# Designing a minibinder for a bifidobacterial phosphopantetheinyl transferase

The target is a 4'-phosphopantetheinyl transferase superfamily protein from Bifidobacterium longum.

Target sequence: MFDNEIKTISRLKNSNPTVAWDRLFFSAKEAVYKAISYAENTAIPFTDIEISLLPIHKFRLKSIRSSYGTTVNGPIPSVTGEWRILQDKEHRKQFILTTACMHSNSQTA

Starting binder: GIRVIVEDAKGRAEVVPYPPGATFADIINRELPKLPEEVRREITAWLDRAAATGAFANLMMENDKGPERLRYEISVRPYPDGSQLMRIRDRS

Backbone model:
Amino acid sequence: MFDNEIKTISRLKNSNPTVAWDRLFFSAKEAVYKAISYAENTAIPFTDIEISLLPIHKFRLKSIRSSYGTTVNGPIPSVTGEWRILQDKEHRKQFILTTACMHSNSQTA
Amino acid sequence: GIRVIVEDAKGRAEVVPYPPGATFADIINRELPKLPEEVRREITAWLDRAAATGAFANLMMENDKGPERLRYEISVRPYPDGSQLMRIRDRS
């Protein structure tokens, strides 16, 4: 987990403690990890993936720490995602949904 | 078509046959009956939107509270020919 992510989770927990923000970040990283791993046929350490939350229930890949030269033959891939948290107060349940889409320019040929 | 692989809580994976016209709604309703109907509908809508944009979908669903933990991971990988591979993993 990156320092900026830890700070963001802490701020969000203070603002809305009923939401599992740490689990949301985990789910978003998993989505990004799988999107990159399948698209590039390479393994990226999960701990090397940094994400940023964006307005209106979105997120994006912010950085990849130790893999910049081995993961992509150029800049890091463009990956964006959406998130949703479903709260069922009647049953005291919370469900965390994330998706990720990798935007590749390799199809310019 | 949608090819469906289901993995139980012990890690055993099985290809579950579905007819060529099966929808995400058909699959979610059959494979995840323990989830509330509203949650299943939201998951289905989420998967339909991802498929419409050609996006890789990866959903992590877990209840946050209560003694019974329901944890599922769903991934959908699109292929260039328009087919899709869907994996449903029980992580409970």

Every structure and every mutation's effect described here is computed rather than measured.

## The binder's third strand and its flanking loops

True or false: the Asp64Glu variant and the starting binder are predicted to bind about equally? True. On the binder's third strand, the longer acid keeps the salt bridge to target Arg23 and the backbone hydrogen bond to target Gln94. The starting design remains the incumbent, the best so far, on which the next round builds.

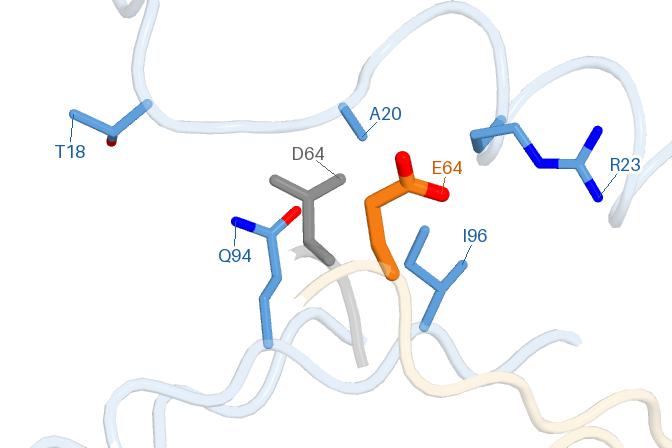
Asp64Glu near target Ala20, Arg23 and Gln94, with the old side chain gray, the new one orange and target residues blue. Only one of the repeated predictions is pictured each time, with dashes for its possible hydrogen bonds; the text goes by what most predictions agree on, which may be fewer bonds.

Does Asp64Thr send predicted binding up or down, or leave it flat? Up, by a lot, making this the new incumbent. Threonine gives up the salt bridge but nestles against target Ala20, Arg23 and Ile96 and adds a hydrogen bond to Gln94. Its branched, strand-favoring shape probably suits this spot better than either acid.

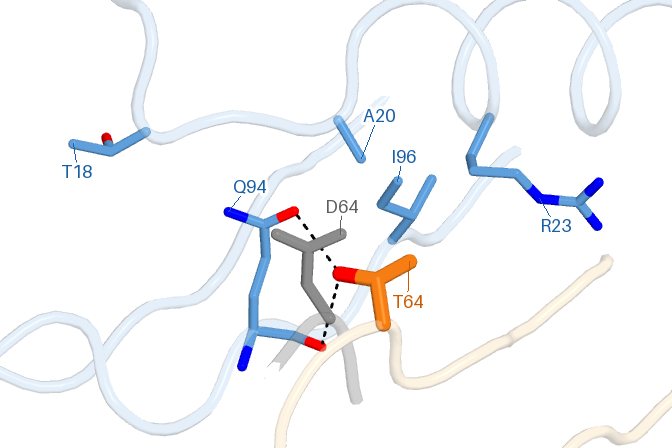
Asp64Thr among target Ala20, Arg23, Gln94 and Ile96.

What is the effect of Leu59Lys with Gly66Phe? Very unfavorable: modelled binding suffers badly. Binder position 59 loses its packing against target Thr99, and Phe66 finds no lasting partner. A charge replacing a hydrophobic contact may be costly, as may losing a flexible loop glycine; this round cannot separate them.

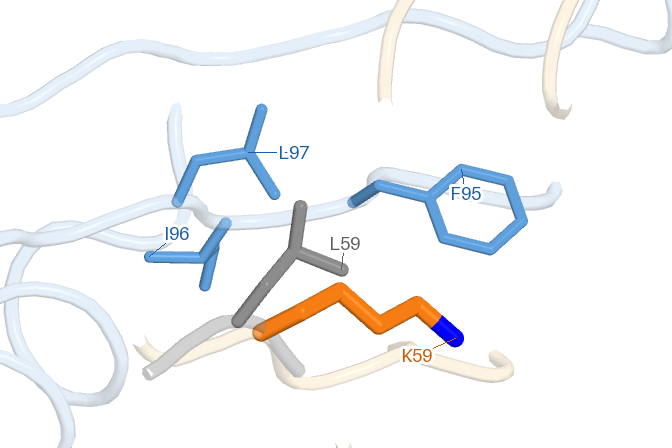
Leu59Lys near target Phe95, Ile96 and Leu97, with the old binder overlaid on the new pose.

Does Ala55Gly with Glu62Arg compromise recognition of the target? Yes, severely, in the prediction. Binder Glu62 pairs with target Arg23 and bonds to the backbone of Ile96, whereas Arg62 lies by target Ala20 and Gln94 in a shifted pose. The strand appears to slip along its partner, though neither mutation can be blamed alone.

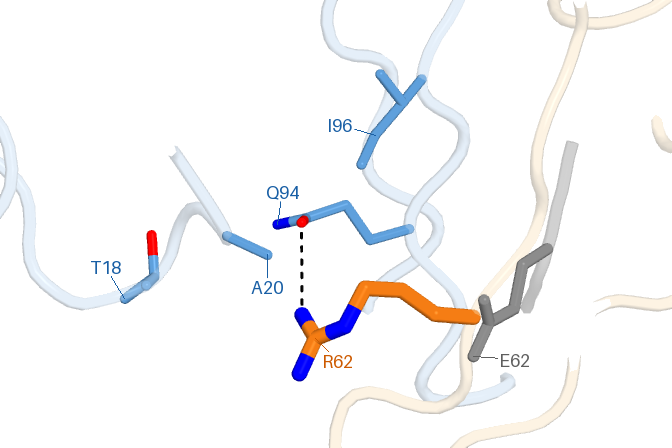
Glu62Arg near target Ala20, Gln94 and Ile96, with the old binder overlaid on the new pose.

## Around the target helix bearing Lys34 and Tyr38

If I order Phe56Leu with Arg77Met, should I expect better or worse binding than the incumbent's? Neither; the prediction is about the same. Binder Leu56 keeps the contact with target Tyr38 but not Ala35, and Met77 lets go of Tyr38. The lost contacts seem dispensable.

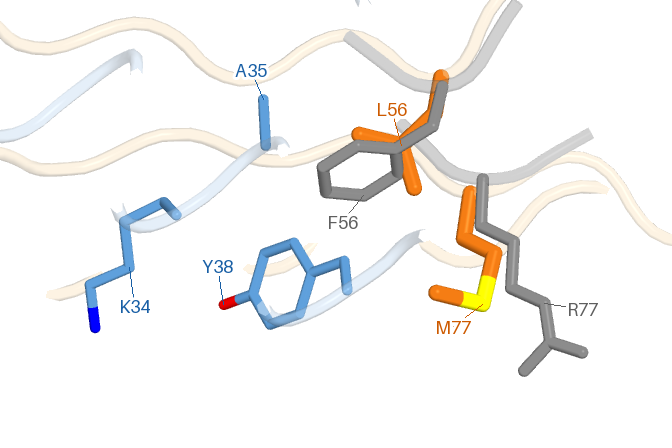
Phe56Leu and Arg77Met beside target Lys34, Ala35 and Tyr38.

Could Phe56Val alone weaken the interaction? Unlikely; computed binding stays similar. Valine also loses target Ala35 while still reaching Tyr38, suggesting that this binder loop position needs no aromatic ring.

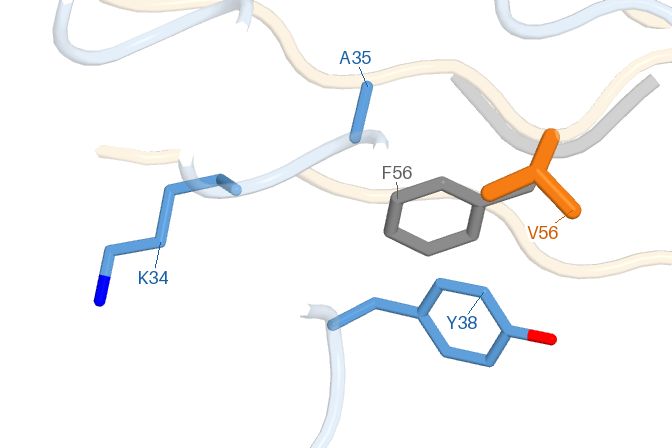
Phe56Val beside target Lys34, Ala35 and Tyr38.

Is it true that Ala57Gly with Arg89Phe roughly matches the incumbent in predicted binding? It is. Binder position 57 only grazes target Ala100 either way. Phe89 removes a positive charge near target Lys34, but makes no dependable contact of its own.

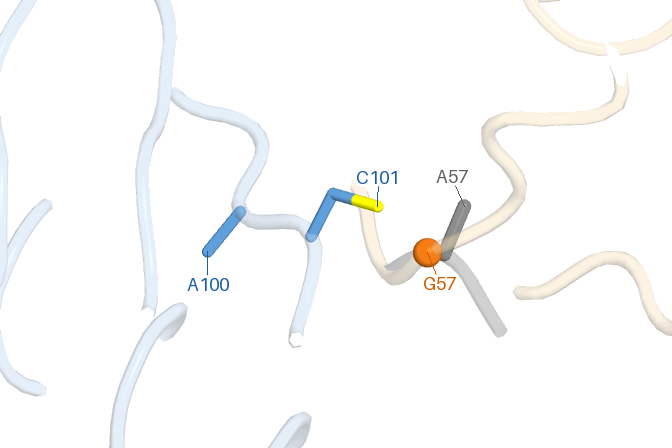
Ala57Gly next to target Ala100 and Cys101.

Up, down or flat: where does Ala55Tyr with Glu73Gln take predicted binding? Down. Binder Tyr55 gains packing against target Cys101, while Gln73 still touches target Lys34 but cannot form glutamate's salt bridge. Losing that charge pair is a plausible cause, although the bulky tyrosine could contribute.

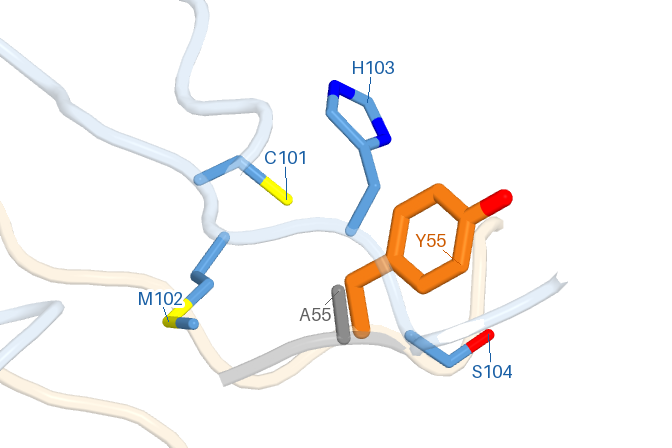
Ala55Tyr near target Cys101, Met102, His103 and Ser104.

How would you characterize Phe56Val with Leu59Asp? Unfavorable: modelled binding suffers. The pose moves, and binder position 59 leaves target Thr99 for Ser27 and Glu30, while Val56 meets target Cys101. Since Phe56Val alone is neutral, the aspartate is the likelier cause, perhaps because a charge suits leucine's site poorly.

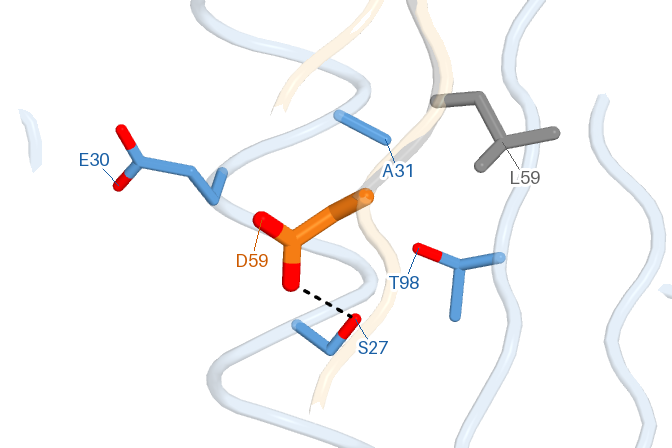
Leu59Asp near target Ser27, Glu30 and Thr98, with the old binder overlaid on the new pose.

Does Arg91His compromise recognition? No, predicted recognition is essentially unaffected. This binder loop residue loses its salt bridge to target Glu30, so that pairing apparently contributes little.

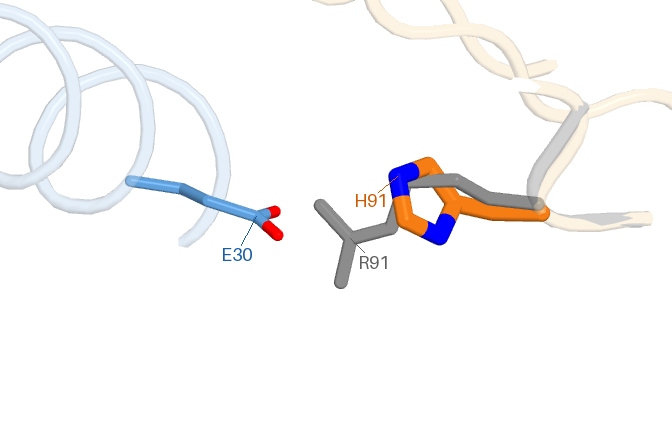
Arg91His near target Glu30.

Suppose I order Phe56Leu with Asn58Ile: is it expected to bind better or worse? Better, and both mutations join Thr64 in the incumbent. Where binder Asn58 packs only against target Lys34, isoleucine spans Ala31, Lys34, Ala35 and Tyr38, keeping the backbone bond to Ala100. Binder Leu56 adds target Ala39, and binder Glu73, Arg77 and Arg89 gain hydrogen bonds to target Tyr38. Fuller hydrophobic coverage of the helix probably helps. The earlier neutral round containing Leu56 points toward isoleucine, but does not isolate it.

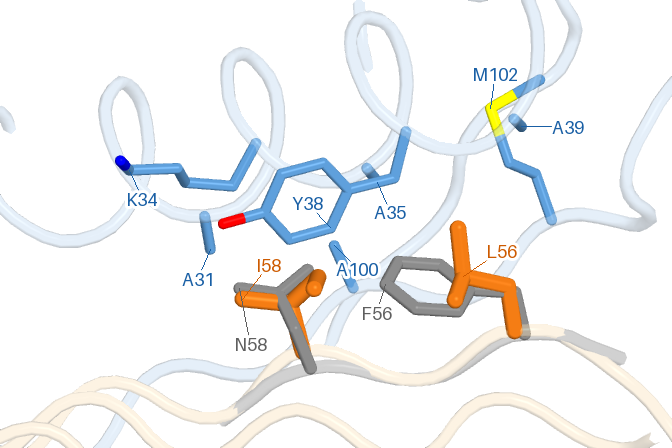
Asn58Ile and Phe56Leu against target Ala31, Lys34, Ala35, Tyr38 and Ala39.

## Along the paired strands

Could Glu62Arg with Arg89Met weaken the interaction? Unlikely; it is predicted to stay similar. Binder Arg62 loses the salt bridge to target Arg23, and Met89 loses the hydrogen bond to target Tyr38. This time the backbone bond to target Ile96 survives, suggesting that strand alignment matters more than the charge at 62.

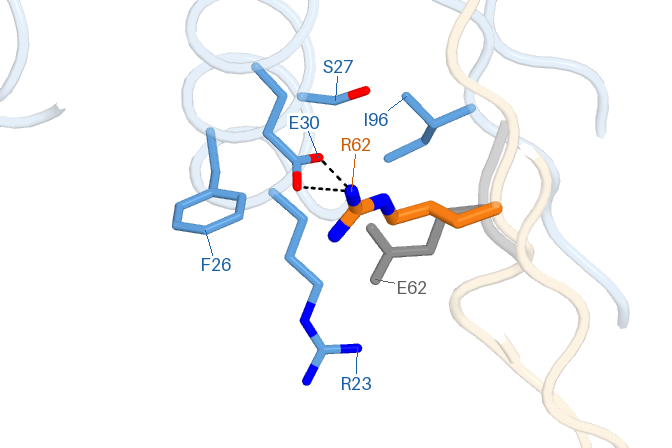
Glu62Arg near target Arg23, Glu30 and Ile96.

True or false: Ala57Leu and the incumbent have about equal predicted affinity? True. Leucine rests against target Cys101, which alanine merely brushes, but the added contact brings no evident benefit.

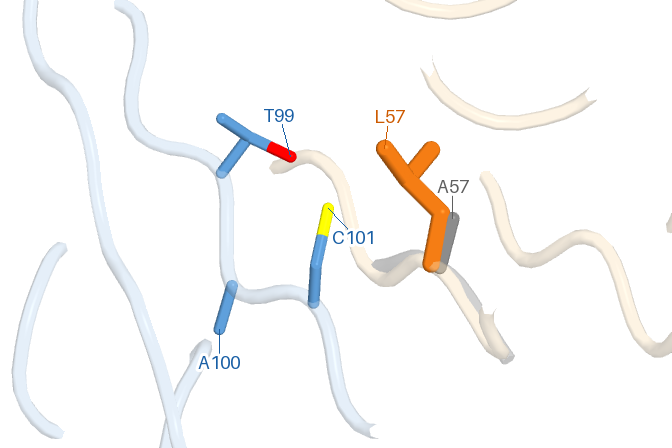
Ala57Leu beside target Thr99, Ala100 and Cys101.

Is computed binding up, down or flat for Met60Ile with Lys65Arg? Flat. Binder Ile60 preserves methionine's packing against target Glu30 and Ala31 and its backbone bond to Thr98. Binder Arg65 adds hydrogen bonds to target Gln87, His91 and Gln94; the contacts do not explain why these yield no gain.

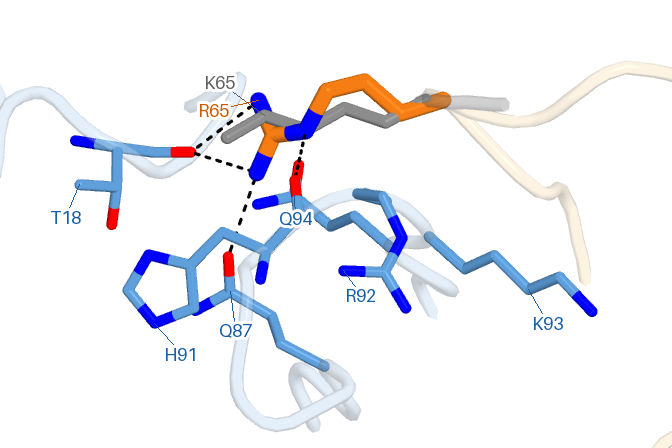
Lys65Arg among target Thr18, Gln87, His91 and Gln94.

What effect does Met60Leu with Lys65Leu have? A neutral one: predicted binding is about unaltered. Binder Leu60 keeps methionine's contacts, while Leu65 still lies against target Lys93 and Gln94 but loses the hydrogen bond to Thr18. Both positions seem tolerant.

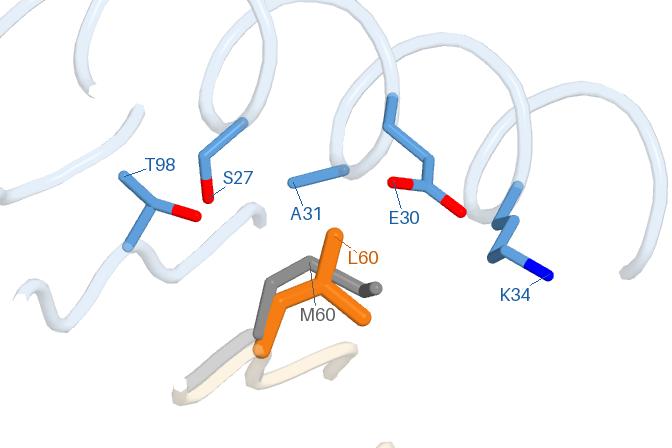
Met60Leu near target Glu30, Ala31 and Thr98.

## The binder's second helix and the target's sheet

Does Trp46Met compromise recognition? No, predicted recognition improves, and the mutation is kept. In the incumbent, binder Trp46 contacts target Thr99 and Cys101. Methionine gives up a hydrogen bond to Thr99 but lies across target Glu82, Trp83, Arg84, Leu97, Thr98 and Thr99, while binder Ile43 and Arg49 gain packing. Tryptophan reaches most of those residues in the starting design, so the advantage may be a flexible chain that lets the helix settle against the sheet.

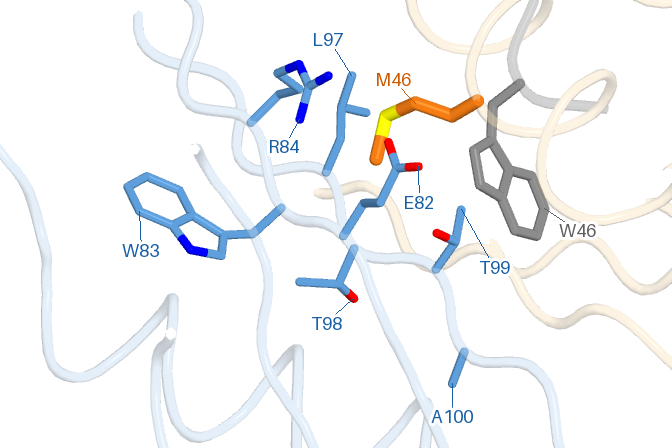
Trp46Met over target Glu82, Trp83, Arg84, Leu97 and Thr99.

## The whole interface

The best design carries Trp46Met, Phe56Leu, Asn58Ile and Asp64Thr, and is predicted to bind far better than the start, with a confidently modelled interface.

Its sequence: GIRVIVEDAKGRAEVVPYPPGATFADIINRELPKLPEEVRREITAMLDRAAATGALAILMMENTKGPERLRYEISVRPYPDGSQLMRIRDRS

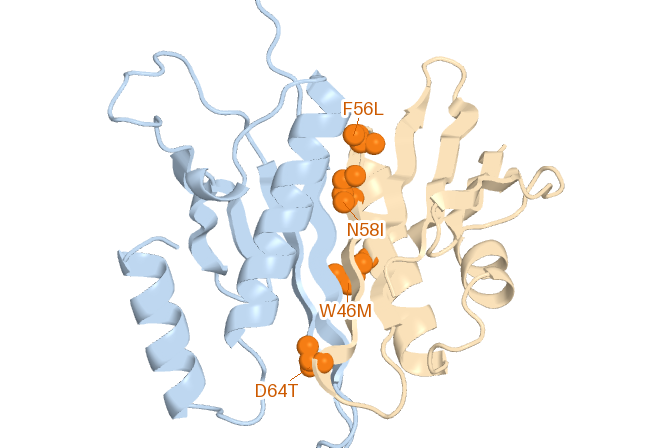
The final complex, with the target pale blue, the binder pale orange and the mutated side chains as orange spheres.

What does this target want from a binder? The predictions favor a strand paired with the target's sheet, with binder positions 58, 60, 62 and 64 bonded to the backbones of target Ala100, Thr98, Ile96 and Gln94. They prefer threonine to an acid at 64, and favor isoleucine at 58 together with leucine at 56 against the target's helix. Methionine, isoleucine and leucine all serve at 60. On the binder's helix, they favor methionine over tryptophan at 46, alongside hydrophobic Val39 and Ile43 covering target Leu86, Phe95 and Leu97.

The predictions argue against a charge at binder position 59 and against changes that shift the strand, and suggest keeping binder Glu73 opposite target Lys34, though these warnings all come from paired mutations. The salt bridges from binder positions 62 and 91 appear optional, and extra contacts at 57 or 65 bring no clear predicted gain.